Side-chain substitutions in a nanobody against a tetratricopeptide repeat protein

The binder, a nanobody (VHH), covers a mostly helical surface on a tetratricopeptide repeat protein from Oscillatoriophycideae, where leucines and a valine lie among small polar residues and a lysine.

Target sequence: MAACNNAETLAPNDLNIKDSRGLVRALTGDNKGAIEDFQAFIQGTNNREAEERRQSWINDLENNQNPFTSEELDKLKKESESN

Starting nanobody: DVQLVESGGGLVQAGGSLRVSCAASGRTSSLFAMGWFRQAPGKEREFVAAIELSSGTTYYADSVKGRFTISRDSAKNTVYLQMNSLKPEDTAVYYCAATRENDIAGFLAGLGDGYWGQGTQVTVSS

Modelled complex:
């Protein structure tokens, strides 16, 4: 029943849709909306490293800090290219 | 195969306005988005504004909303950033960027798969 994972939580590649909206929201000043989208990603993912990274982003946004430094974005790019 | 050339930077007093321009040349027909980033001394480069070239959808960093307007002239492959109510914290080198990738989130994040201009200095004095 792997296909019965909640379709709304999406396969890992489809979770990039929630992640992408969250990133756009954070970069355009909608921190609350970004947090909601990253929380939805966390609920849908089985990847613990990806979950922990989004939780770290949520914590930063809650403290009015920008989590998306060039170093952090490089980690995100490598995550999407996973081997 | 795409070159971006910024112009229009300069020195302006706080409260003033400037318009910077970015002219794209070369193989521009498949560009997905263009936009502006800025980098102040000692700070990370940050997103300012972007426009999706087909849809006309615009994006603004919170710090510039209501003061800056991005627009384009599709006949000239040129985008503009009208900067009003300028503040000293707007002082930075402003970079034009463009991408062919249909990934607006990656573009706003400045992930570097696109084209970049050399930058134009904007200095806002108090």
């Amino acid at each position: 029943m792997a296909a019965c994972n909640n379709a709304e939580t999406l396969a890992p590649n489809d979770l990039n849709i929630k992640d992408s909206r969250g990133l756009v929201r954070a970069l355009t000043g909608d921190n609350k909306g970004a947090i909601e989208d990253f929380q939805a990603f966390i609920q849908g993912t089985n990847n613990r490293e990806a979950e922990e990274r989004r939780q770290s982003w949520i914590n930063d946004l809650e403290n009015n800090q920008n989590p998306f430094t060039s170093e952090e974005l490089d980690k995100l790019k490598k995550e999407s290219e996973s081997n | 195969d795409v070159q971006l050339v910024e112009s229009g930077g300069g020195l302006v007093q706080a409260g003033g306005s400037l318009r910077v321009s970015c002219a794209a040349s070369g193989r521009t027909s498949s560009l997905f988005a263009m936009g502006w980033f800025r980098q102040a001394p000692g700070k990370e480069r940050e997103f300012v504004a972007a426009i999706e070239l087909s849809s006309g959808t615009t994006y603004y960093a919170d710090s510039v909303k209501g003061r800056f307007t991005i627009s384009r002239d599709s006949a000239k492959n040129t985008v503009y950033l009208q900067m009003n109510s300028l503040k000293p914290e707007d002082t930075a080198v402003y970079y034009c960027a463009a991408t062919r990738e249909n990934d607006i989130a990656g573009f706003l994040a400045g992930l570097g798969d696109g084209y970049w201009g050399q930058g134009t200095q904007v200095t806002v004095s108090s």

Residues are numbered sequentially along each chain, without an antibody numbering scheme. In the starting design, CDR3 places Ala105 against target Ser20 and Leu23, Leu108 against target Val24, Ala109 against target Leu23 and Leu111 against target Leu73, while Asp113 forms a salt bridge with target Lys77. Tyr59 of CDR2 rests on target Val24 and Thr28. In the framework, Phe47 meets target Leu27 and Asp62 meets target Gly29, while Glu44 and Lys65 hydrogen-bond to target Ser70 and the target Thr28 backbone, respectively.

All structures and binding outcomes here are computed predictions, untested by experiment. Each trial is compared with the parent sequence, meaning the best design up to that point.

Trial 1. Binding to the target under A105I and A109D is predicted to be severely impaired. Both alanines originally touch target Leu23, and the variant cannot be placed reliably on the target. A carboxylate beside a leucine may be costly, as may extra bulk at 105, but the effects are not separated.

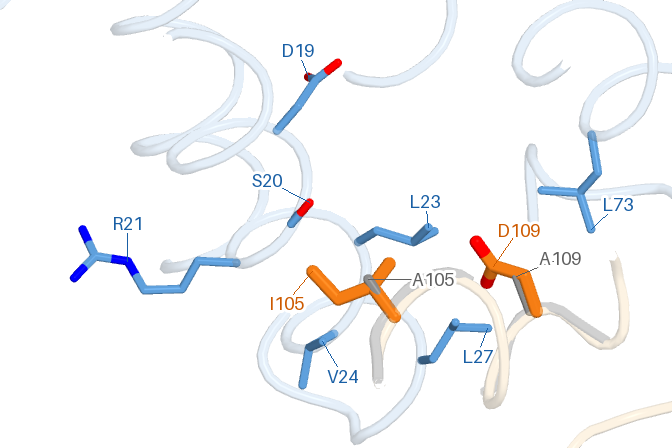
A105I and A109D overlaid on the parent pose near target Ser20 and Leu23, with old side chains gray, new ones orange and target residues blue. Only one of the repeated predictions is pictured each time, with dashes for its possible hydrogen bonds; only those that persist from model to model count as bonds in the text.

Trial 2. For A109L, predicted binding to the target is higher. Alanine reaches only target Leu23, whereas leucine also meets target Leu27, Phe68 and Leu73, probably filling a hydrophobic hollow between them. Binder Leu108 gains contact with target Leu27 as binder Phe47 loses it. A109L is carried forward.

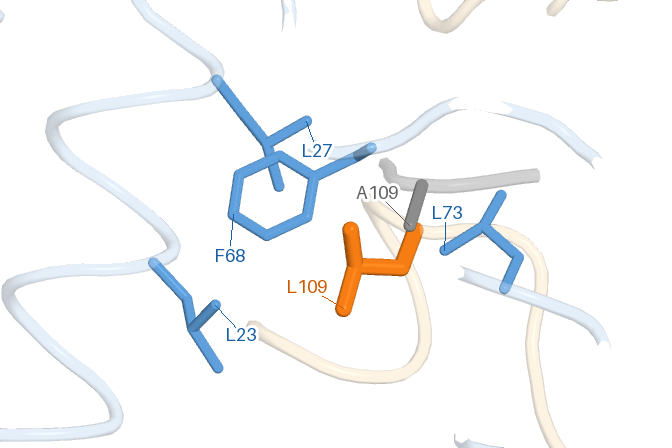
A109L among target Leu23, Leu27, Phe68 and Leu73.

Trial 3. Engineered into the parent sequence, Y59R and I104S greatly loosen predicted binding. In the parent, Tyr59 lies on target Val24 and Thr28, and Ile104 only grazes that valine. No dependable pose emerges for the variant. Both substitutions raise the polarity around target Val24, which may suit it poorly.

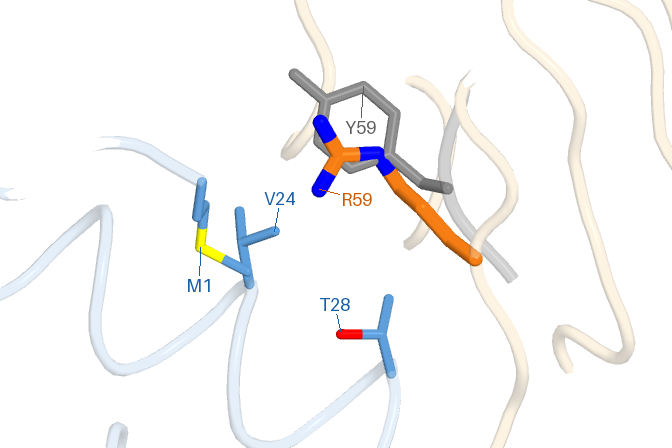
Y59R near target Val24 and Thr28.

Trial 4. Modelled binding under I104F and L109I is strongly impaired. The glancing contact of Ile104 with target Val24 and the broad packing of Leu109 give way to an uncertain arrangement. Isoleucine branches nearer the backbone than leucine and may fit the hollow badly, although the larger ring at 104 could also be responsible.

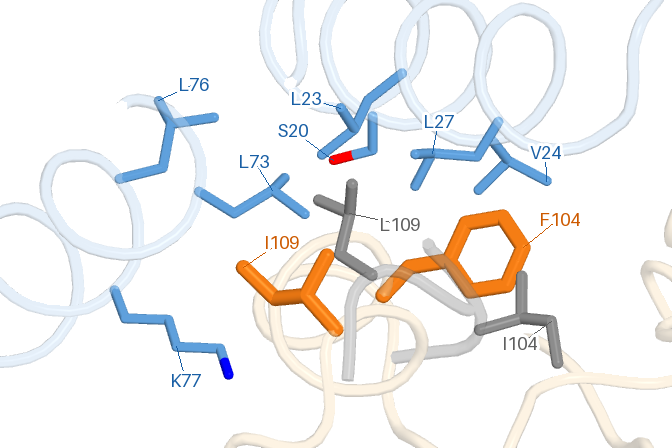
I104F and L109I near target Leu23, Val24, Leu27 and Leu73.

Trial 5. For Y59N and A105P, predicted binding is much lower. The model is too uncertain to assign new contacts. Asparagine removes the ring that covers target Val24 and Thr28, while proline removes a backbone NH and may distort CDR3 beside target Ser20 and Leu23.

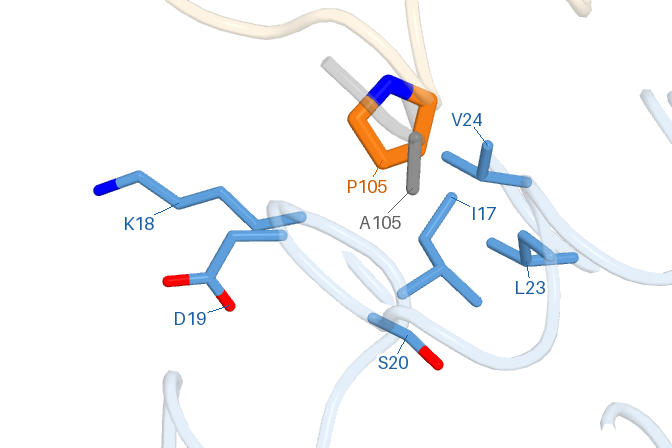
A105P near target Asp19, Ser20 and Leu23.

Trial 6. Introduced into the parent sequence, L108A and L109Y sharply loosen computed binding. No reliable complex results. Alanine is probably too short to replace Leu108 on target Val24 and Leu27, and tyrosine may be too large for the site that Leu109 occupies.

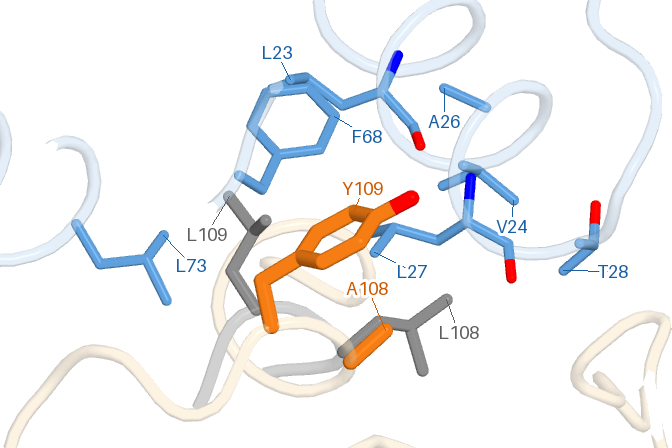
L108A and L109Y overlaid on the parent pose near target Val24, Leu27 and Phe68.

Trial 7. Binding under L109Y and L111I is predicted to be greatly impaired. Tyr109 keeps the leucine's packing partners and adds a hydrogen bond to the backbone of target Leu23. Ile111 retains target Leu73 and adds target Lys77, and binder Phe47 returns to target Leu27. These contacts do not explain the loss, and they show that added contacts need not mean a better fit.

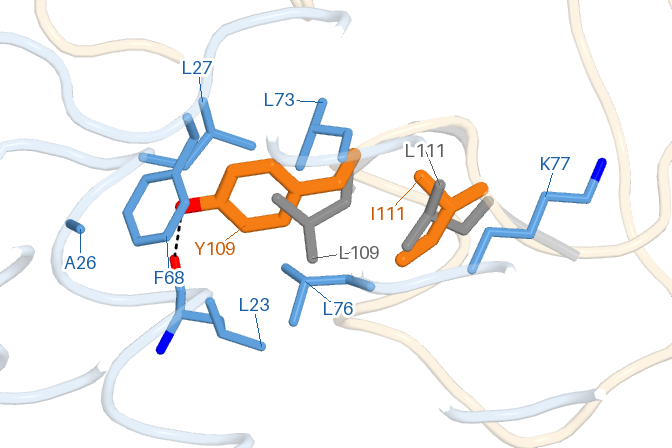
L109Y and L111I with target Leu23, Phe68, Leu73 and Lys77.

Trial 8. For L108I and L111V, computed binding is far lower. Residue 108 still meets target Val24 and Leu27, and residue 111 keeps target Leu73 while adding target Lys77, so no lost contact accounts for the result. Both new residues are β-branched, which might strain the loop.

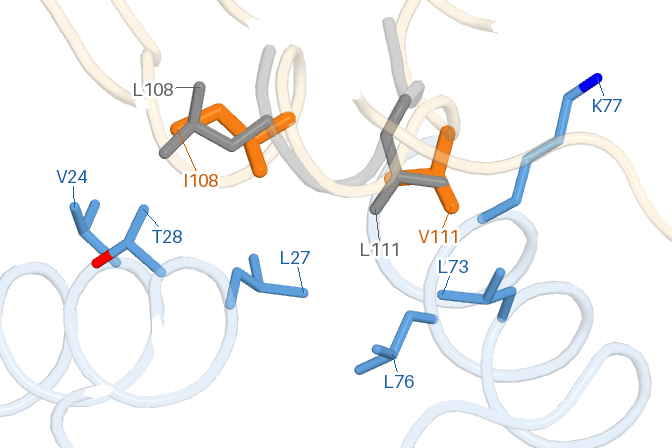
L108I and L111V with target Val24, Leu27, Leu73 and Lys77.

Trial 9. Built into the parent sequence, L109Y and L111H greatly weaken predicted binding. The parent's leucines converge on target Leu73, whereas the variant has no well-defined placement. Rigid rings bearing polar atoms plausibly match this nonpolar patch less well.

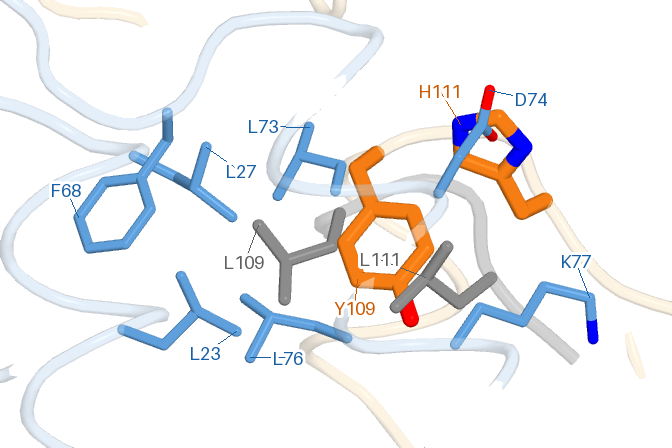
L109Y and L111H near target Leu23, Leu27, Phe68 and Leu73.

Trial 10. Predicted binding under G106Y is preserved. Gly106 has no persistent target contact, and the tyrosine reaches target Ser80. Binder Leu108 meanwhile loses target Leu27, perhaps offsetting the gain. The parent sequence stays unchanged.

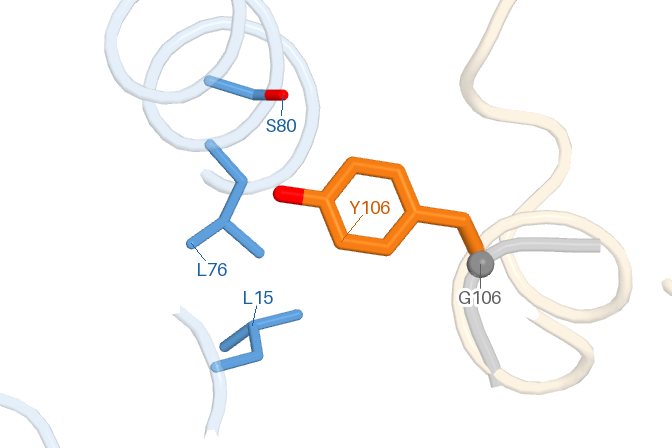
G106Y near target Leu76 and Ser80.

Trial 11. For Y59F and L108M, modelled binding is steady. Without the hydroxyl, Phe59 keeps target Val24 but loses target Thr28. Methionine, flexible and close to leucine in size, maintains the contacts with target Val24 and Leu27. The pair is tolerated but not carried forward.

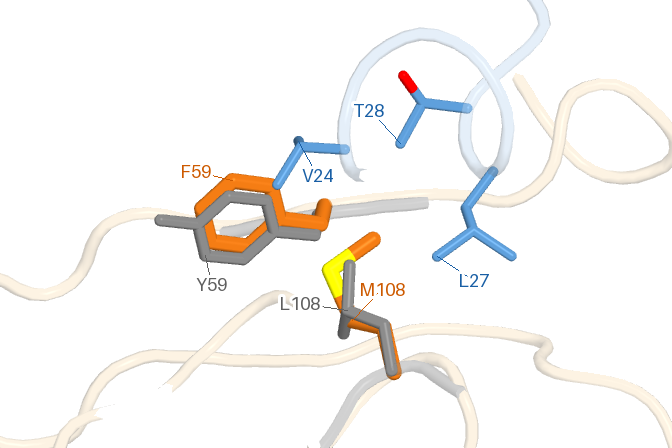
Y59F and L108M with target Val24, Leu27 and Thr28.

Trial 12. Engineered into the parent sequence, L109H and L111Q severely loosen predicted binding. The variant's contacts cannot be assigned with confidence. Polar side chains replace the leucines covering target Leu23, Leu27, Phe68 and Leu73, whose side chains offer no hydrogen bonds to repay the likely cost of shedding water.

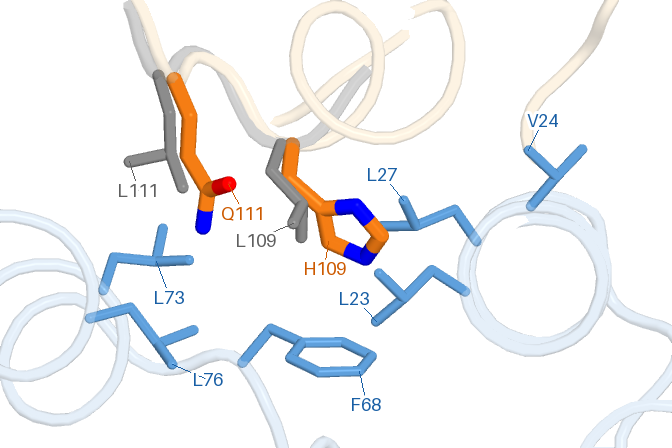
L109H and L111Q overlaid on the parent pose near target Leu23, Leu27, Phe68 and Leu73.

Trial 13. Binding under G106Y and G112L is predicted to be improved. Neither glycine contacts the target consistently, nor does Leu112, but Tyr106 now lies against target Leu23. Target Lys77 gains a hydrogen bond to the backbone of binder Leu111 and the salt bridge to binder Asp113 also seen at the start. Because G106Y alone is neutral, Leu112 appears to make the difference, alone or with the tyrosine, perhaps by restraining the loop. Both substitutions are carried forward.

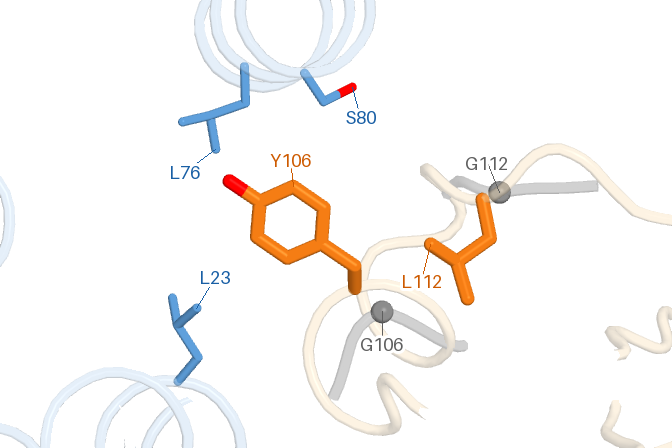
G106Y and G112L with target Leu23, Leu76 and Ser80.

Trial 14. For A105H and D113Y, predicted binding is much lower. The variant adopts no trustworthy pose. Histidine may crowd target Ser20 and Leu23, where alanine sits in the parent, and tyrosine cannot reproduce the aspartate's salt bridge with target Lys77. Either substitution could contribute.

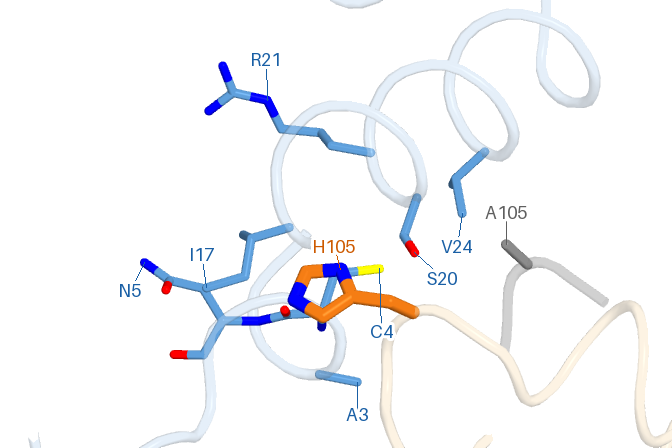
A105H overlaid on the parent pose near target Ser20, Arg21 and Val24.

Trial 15. Placed in the parent sequence, Y59F and L112S loosen computed binding. Residue 59 keeps target Val24 and adds target Thr28, while residue 112 still lacks a lasting contact. Binder Tyr106 trades target Leu23 for a hydrogen bond to target Ser80, and binder Leu111 shifts its packing from target Leu76 to Lys77. Since Y59F is tolerated in trial 11, this suggests, without proving, that Leu112 helps position the loop.

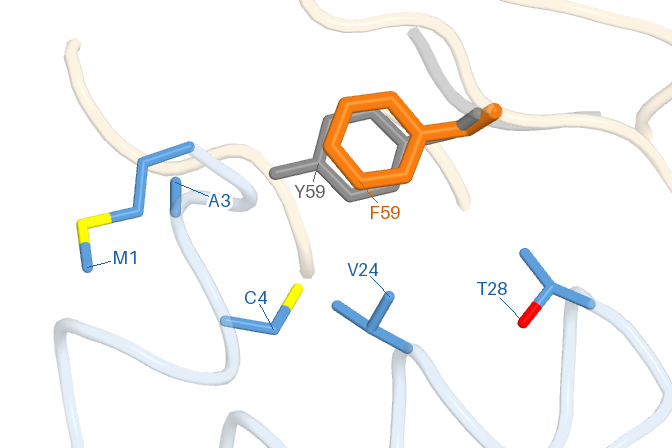
Y59F near target Val24 and Thr28.

Trial 16. Modelled binding under Y59F and L108V is heavily impaired. Residue 59 stays on target Val24, but the shorter Val108 loses that residue and keeps only target Leu27. Binder Tyr106 also leaves target Leu23. Given trials 8 and 11, β-branching at 108 is a plausible cause, though it is never tested alone.

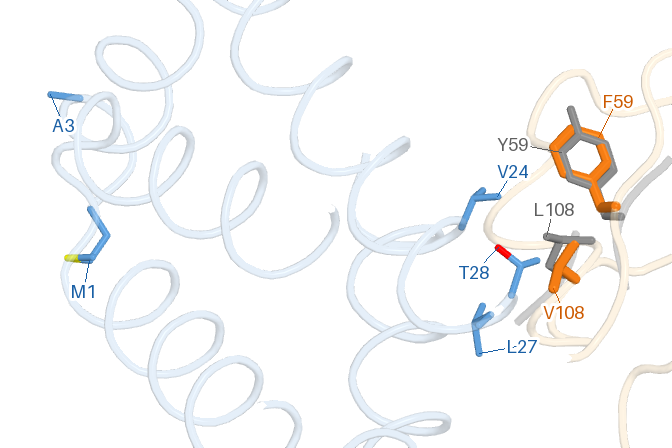
Y59F and L108V with target Val24, Leu27 and Thr28.

Trial 17. For L111I and D113N, predicted binding is higher. Ile111 keeps target Leu73 and Leu76 and packs against target Lys77 in place of the earlier backbone hydrogen bond. Asn113 gives up the salt bridge and only brushes target Lys77 and Glu81. Better packing may outweigh the lost polar bonds, or removing a negative charge near target Glu81 may help. Both substitutions are carried forward. The presence of Ile111 here points to Tyr109 as the liability in trial 7, although the parents differ.

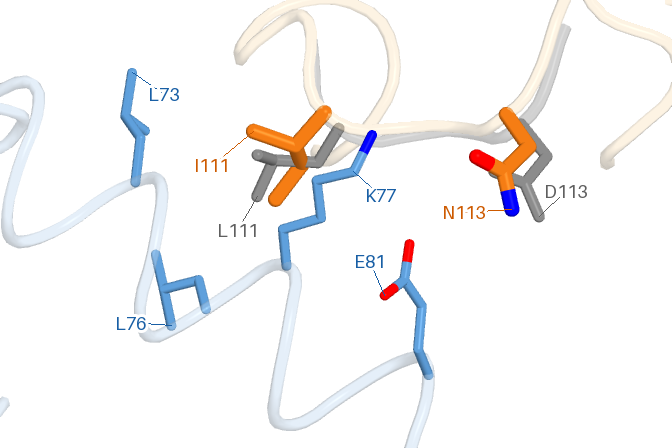
L111I and D113N with target Leu73, Leu76, Lys77 and Glu81.

Trial 18. Engineered into the parent sequence, L109W and I111F greatly loosen predicted binding. The parent's aliphatic pair covers target Leu23, Leu27, Phe68, Leu73, Leu76 and Lys77, but the variant cannot be positioned reliably. Both replacements are hydrophobic, so size or shape is the likelier problem.

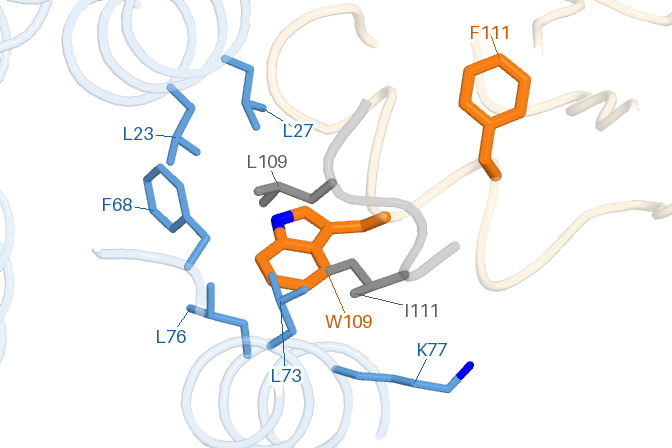
L109W and I111F overlaid on the parent pose near target Leu23, Phe68, Leu73 and Leu76.

The best design overall comes from trial 17. It carries G106Y, A109L, L111I, G112L and D113N, has a confidently modelled interface, and is predicted to bind far better than the starting nanobody.

Final nanobody: DVQLVESGGGLVQAGGSLRVSCAASGRTSSLFAMGWFRQAPGKEREFVAAIELSSGTTYYADSVKGRFTISRDSAKNTVYLQMNSLKPEDTAVYYCAATRENDIAYFLLGILNGYWGQGTQVTVSS

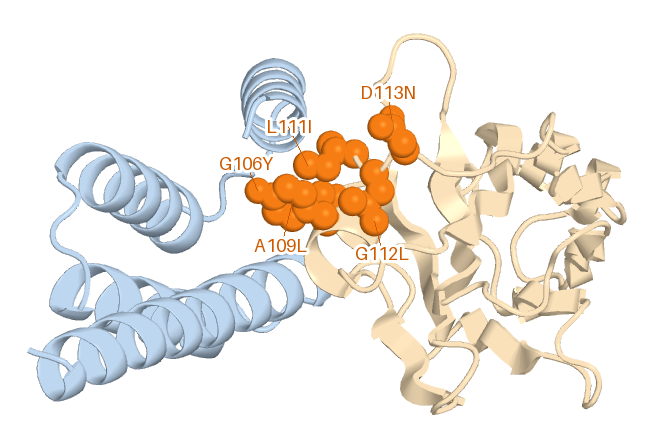
The final complex, with the target pale blue, the binder pale orange and side chains that differ from the start as orange spheres.

Against this target, the predictions favor a CDR3 that lays medium-sized aliphatic side chains on the hydrophobic surface. The clearest preference is for Leu109, which spans target Leu23, Leu27, Phe68 and Leu73. It is flanked by leucine or perhaps methionine at 108 on target Val24, and by isoleucine or leucine at 111 on target Leu73 and Leu76. The favored loop also keeps a small Ala105 beside target Ser20, pairs Tyr106 on target Leu23 and Ser80 with the noncontacting Leu112, and can do without the salt bridge when Asn113 accompanies Ile111. An aromatic ring at binder position 59 covers target Val24, and framework Glu44, Asp62 and Lys65 complete the interface.

The predictions disfavor polar, charged or aromatic residues at binder positions 109 and 111, short or β-branched residues at 108, bulk or proline at 105, and nonaromatic polar residues at 59. These cautions all come from paired substitutions, so each is less certain than the preference for Leu109.